Shaping a nanobody against a Sphingomonas DUF6894 protein

This site asked a binder to handle grease and charge side by side. On the target, a DUF6894 domain-containing protein from Sphingomonas, a helix and neighbouring strands offered hydrophobic surface, bordered by glutamates, histidines and an acidic, proline-containing loop. All structures and effects on binding described here were computed, and none was measured.

Target sequence: MIQIVDRQEQLLYEPAMPIFHIHIINQHSDCPDPEGHDLIDLEVARRVAIAGVREFLAHEIVKKGMLDLRGRVNIEDDEGVILASFPFDDAINVVGRAAV

Starting nanobody: QVQLQESGGGLVQAGGSLRLSCAASGSVDRIRQMGWYRQAPGKLRELVAAITSDGSTNYADSVKGRFTISRDNAKNTVYLQMNSLKAEDTAVYYCNARAEFYYLRFNYWGQGTQVTVSS

Co-folded model of the target and the binder:
């Protein structure tokens, strides 16, 4: 392949991954994500957001012995359109002595 | 969660100096960046200075050469040394901390401390 390093169109043909903004809204503050993340598609964006909520919740359990499910995630595109939205408790499944 | 406590604000004459402190407590191990923002009446909150956990710093152009951000990792505390203060530096200064959990970015804010620069 002949390298064409100085063409402006070269930059337009880089693998263009969509940018997803993973905003956090909790009871006391909003945590916007203005930089966003380059992710393959919305399905991947949902999975990484769920994993992040799990990591946050696990960390708070370890540090404080507290599971605080008050919060939600909004996943937006670069135009600010909400593509997905879910509460923190959708990231986990509580099993054990809870009422069935 | 992270709690931030600012101190060191006050009234100072133009050309003077102040040092702000911000102590972080709670779940501090995931903090990746701490910094200072300021907001004057009728204006938007703007970045003043930030310092990352690896020691990299970033300053607003309006404060470069006059302000210095530093941190004490043992105390989870950041400092803003403000020298050669001007009237336009008058604002409420807010401490900010950013934590990361995988792809989630959390921002925490202090209550703010008033800095007033008089002629």

Numbering is sequential along each chain, and every replacement was in the binder. In the starting model, the binder's CDR3 laid F101, L104 and F106 against the target's helix and strands, while its R98 and R105 paired with acids in the target's loop. CDR1 met the target's E55, H59 and E60. This design was the current lead at the outset.

The first step, D29->Y + R30->K + Y102->F, reduced predicted binding. In CDR1, D29 had hydrogen-bonded to the target's H59 and R30 had formed a salt bridge with its E55, while Y102 in CDR3 had rested against its V48 and A51. The variant could not be placed reliably, so no single replacement could be blamed.

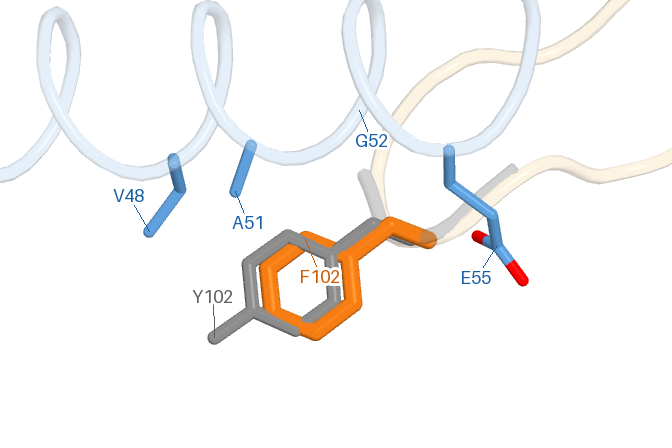
Y102->F near the target's V48, A51, G52 and E55, with the old side chain gray, the new one orange and target residues blue. The close-ups each come from a single predicted structure, whose polar contacts are dashed; the discussion ignores those that don't recur across predictions.

With R30->K + Y102->V + Y108->H, predicted binding was essentially unchanged. K30 stayed beside the target's H59 without the salt bridge, and H108 met its C31. V102 gave up the target's V48 and A51 but kept a backbone hydrogen bond to E55, suggesting that this position did not need a ring. The starting design remained the current lead.

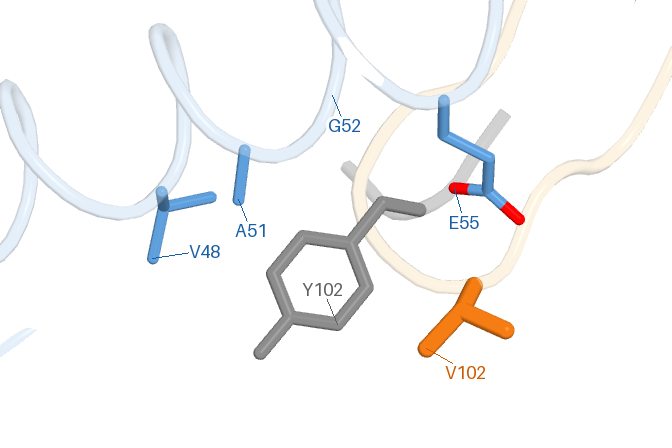
Y102->V beside the target's V48, A51, G52 and E55.

R30->N alone was expected to hurt. The short, neutral amide traded the salt bridge with the target's E55 for a hydrogen bond to its H59, and the binder's D29 lost its hold on that histidine. The asparagine may simply have displaced a useful neighbour.

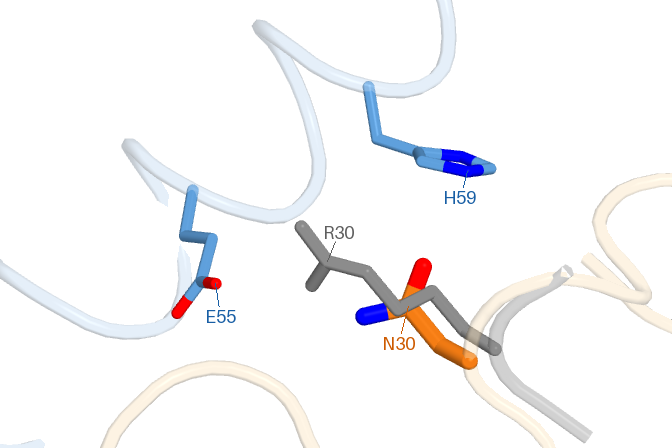
R30->N with the target's E55 and H59.

N107->Y, in CDR3, was predicted to stabilize the complex. The asparagine had only grazed the target's C31 and P32, whereas tyrosine lay along D33, P34 and E35 and hydrogen-bonded to E35. An aromatic face pairs well with proline, and a hydroxyl suits an acidic edge, which probably explained the gain. This became the current lead.

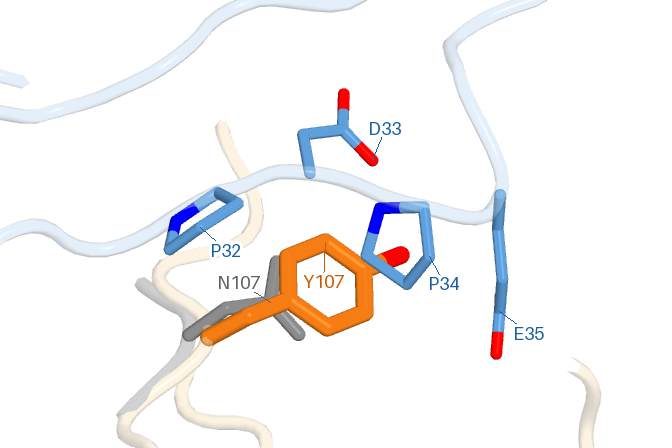
N107->Y near the target's P32, D33, P34 and E35, with the old binder laid onto the new pose.

F106->M + Y108->F improved predicted binding, and both were carried forward. M106 retained the target's I24 and F56 and also reached C31, perhaps because a flexible chain fitted between strands and helix better than a rigid ring. F108 touched the target's C31 as the tyrosine had. The gain came even though the binder's R105 lost its salt bridge to the target's E35.

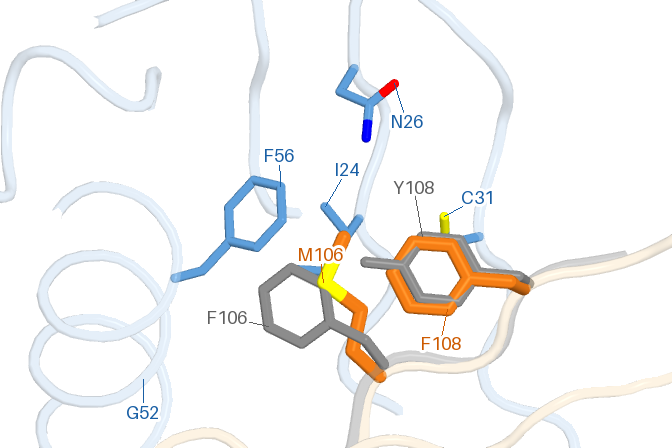
F106->M + Y108->F among the target's I24, N26, C31, G52 and F56.

N58->E, in CDR2, gave what was expected to be a weaker binder. Neither side chain made a lasting contact with the target. A hydrogen bond from the binder's Q1 to the target's S29 disappeared, but the contacts offered no clear explanation.

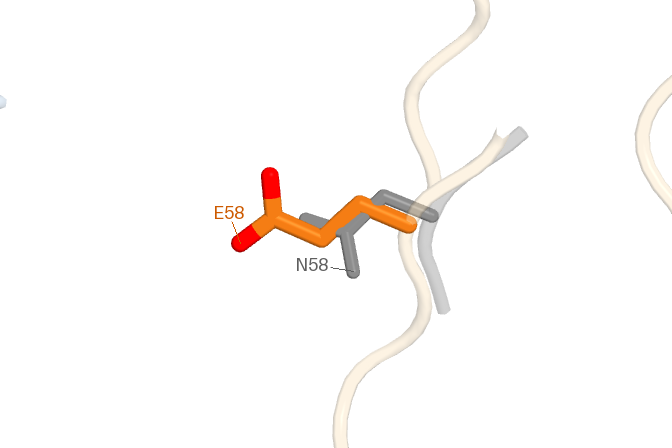
N58->E, with no target residue close enough to be drawn.

R30->A left predicted binding about where it was and was not adopted. Alanine lost the salt bridge to the target's E55 and only brushed H59, so that bridge appeared dispensable. Unlike in the asparagine variant, the binder's D29 kept its hydrogen bond to the target's H59, which may have been the difference.

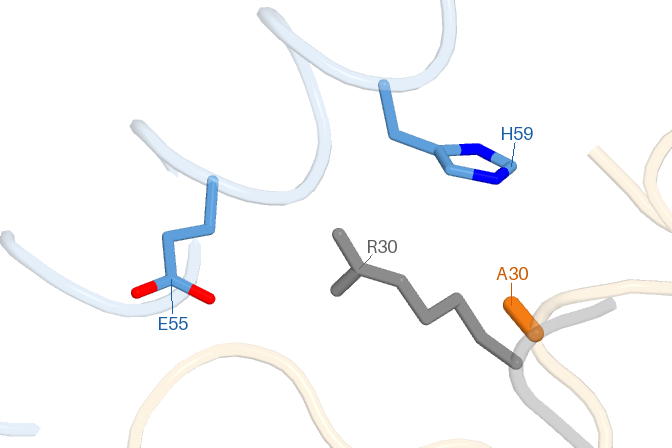
R30->A beside the target's E55 and H59.

R30->A + M106->F was predicted to bind far worse. Since the alanine alone had been neutral, the comparison pointed to position 106. The restored phenylalanine touched the target's I24, G52 and F56 but missed C31, supporting the idea that methionine fitted this space better.

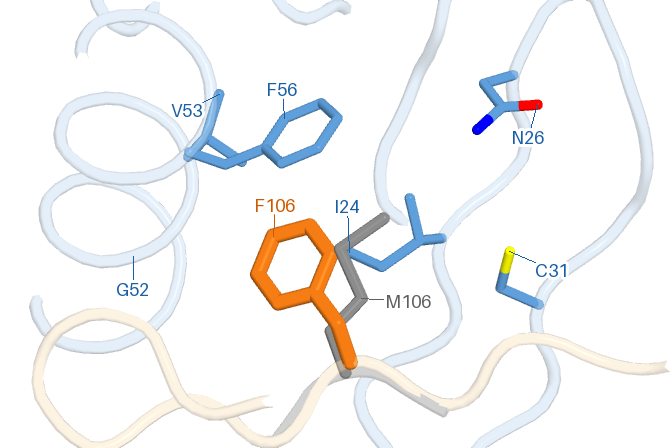
M106->F among the target's I24, N26, C31, G52, V53 and F56.

F101->H sharply reduced predicted binding. Histidine met the same target residues, G52, E55, F56 and H59, and even added a hydrogen bond to E55. Burying a polar ring against the helix probably cost more than that bond repaid. Elsewhere, the binder's framework Y37 lost its hydrogen bond to the target's E35.

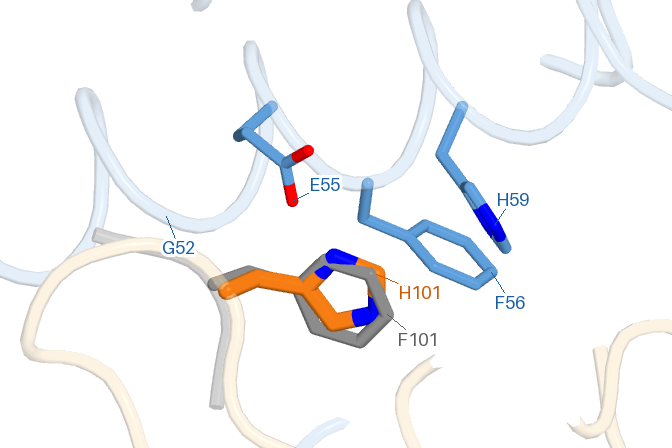
F101->H against the target's G52, E55, F56 and H59.

F101->H + Y107->K was also expected to be a much weaker binder. It removed both the phenyl ring on the target's helix and the tyrosine over its D33 and P34, and no trustworthy arrangement of the complex emerged. Lysine near the acidic loop did not rescue the histidine, though its own effect could not be separated.

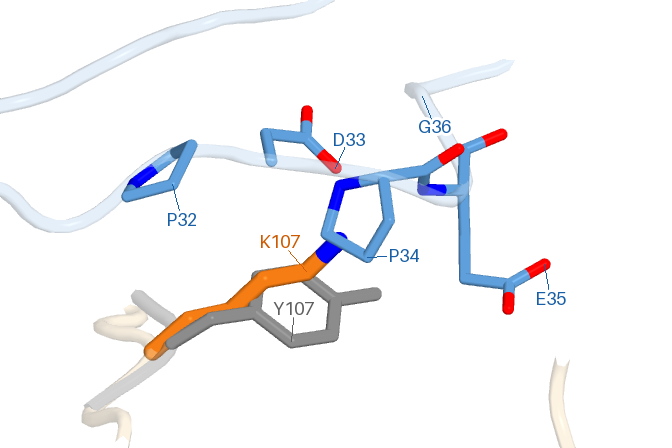
Y107->K near the target's P32 to G36, with the variant laid onto the earlier design's pose.

N58->E + Y102->G + Y103->L was predicted to bind better and became the current lead. G102 shed the ring's contacts with the target's V48 and A51 but preserved the backbone hydrogen bond to E55. L103 settled against the target's V48, which the tyrosine had only skimmed. E58 still made no lasting contact and had been unfavorable alone, so the benefit probably came from the CDR3 pair, perhaps with glycine letting the loop seat the leucine.

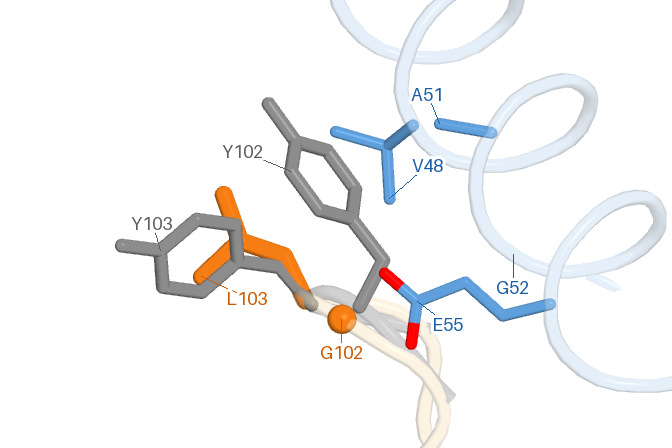
Y102->G + Y103->L beside the target's V48, A51, G52 and E55.

Y107->D was predicted to destabilize the complex severely. The tyrosine's cover of the target's D33 and P34 gave way to glancing contacts with D30, C31 and P32, and the binder's Y37 lost P34 and E35. A short carboxylate offered little surface and was probably repelled by the acidic loop.

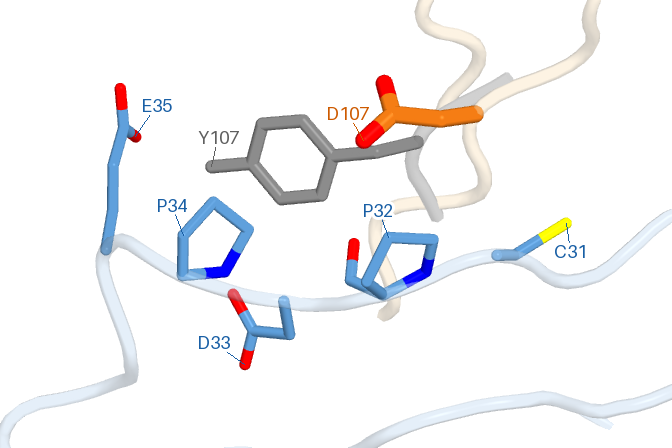
Y107->D near the target's C31 to E35.

With Y107->L, predicted binding again fell steeply. Leucine kept the target's P34 but not D33. The binder's Y37 came away from the loop, and its W109 lost a hydrogen bond to the backbone of the target's P32. Hydrophobicity alone seemed insufficient, and the tyrosine may have helped hold the loop against the framework.

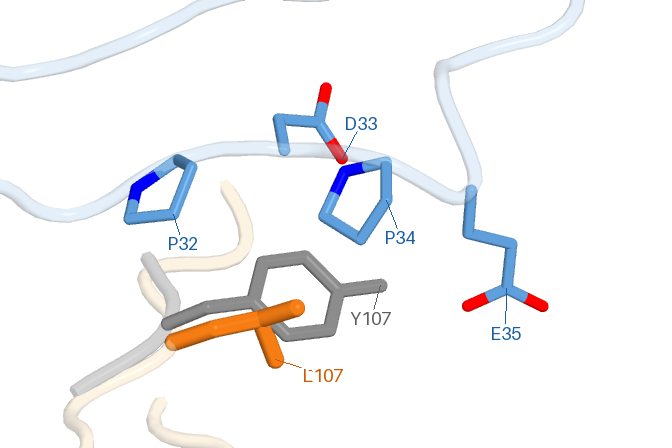
Y107->L near the target's P32, D33, P34 and E35.

F108->M made no real difference to predicted binding, and phenylalanine was retained. Methionine made only faint contact with the target's C31, where the ring had rested, so this contact appeared to contribute little.

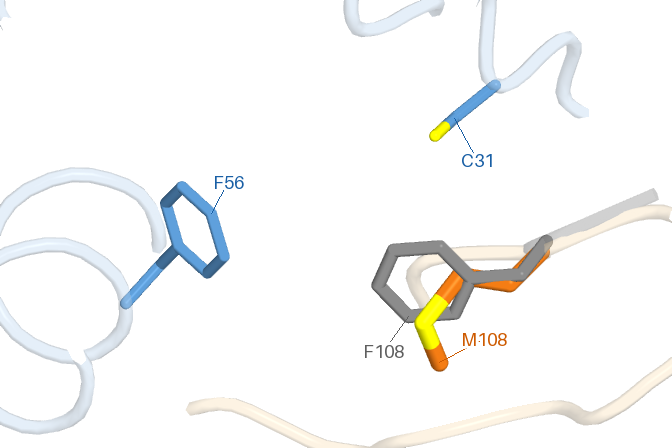
F108->M with the target's C31 and F56.

R105->H + Y107->Q was expected to hurt greatly. H105 stayed against the target's H37 but lost the arginine's hydrogen bonds to G36 and H37. Q107 merely brushed the loop, and the binder's Y37 and W109 suffered the same losses as with leucine. Removing the tyrosine could have accounted for the result, leaving the cost of H105 uncertain.

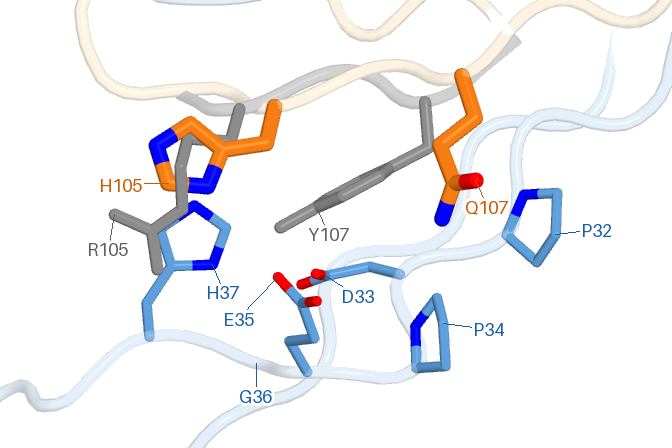
R105->H + Y107->Q along the target's P32 to H37.

Q33->R, in CDR1, improved predicted binding and was kept. Glutamine had made no lasting contact, while the longer, positive arginine formed a salt bridge with the target's E35. The binder's Y107 also regained contact with that glutamate. Added positive charge within reach of the acidic loop was the likely benefit.

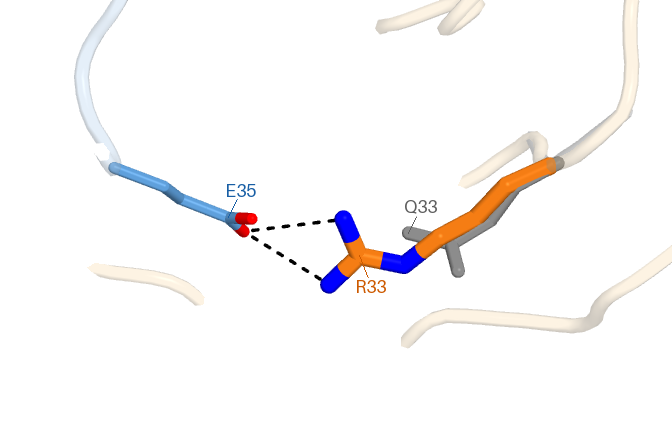
Q33->R with the target's E35.

That last variant was the best overall, with a confidently modelled interface, and was predicted to bind far better than the start. It carried Q33->R + N58->E + Y102->G + Y103->L + F106->M + N107->Y + Y108->F.

Final nanobody: QVQLQESGGGLVQAGGSLRLSCAASGSVDRIRRMGWYRQAPGKLRELVAAITSDGSTEYADSVKGRFTISRDNAKNTVYLQMNSLKAEDTAVYYCNARAEFGLLRMYFWGQGTQVTVSS

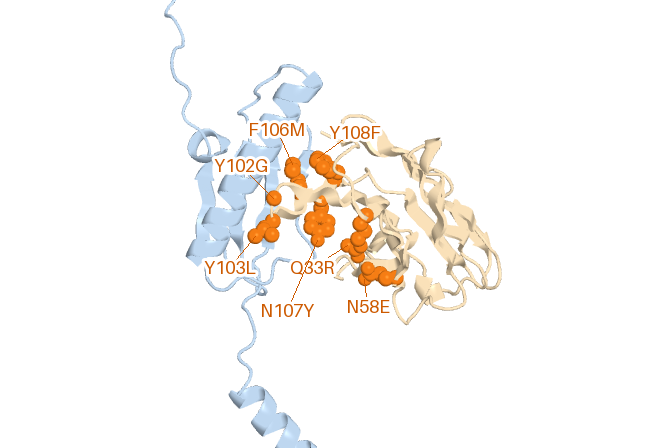
The final complex, with the target pale blue, the binder pale orange and side chains that differ from the start as orange spheres.

Taken together, the predictions favored a hydrophobic CDR3 against the target's helix and strands, with phenylalanine at binder position 101 and methionine at 106. Glycine at 102 and leucine at 103 were favored as a pair, and L104, never varied, sat against the target's I22 and G52. At the acidic loop, they favored tyrosine at 107 over the target's P34, flanked by the binder's Y37 and W109, with arginines at 33 and 98 pairing with the target's E35. Binder position 108 tolerated methionine, and 30 tolerated alanine, apparently provided that D29 kept its hydrogen bond to the target's H59. The predictions argued against a polar ring at 101, a return to phenylalanine at 106, asparagine at 30, and giving up the tyrosine at 107 for any of the smaller, aliphatic or charged side chains tried.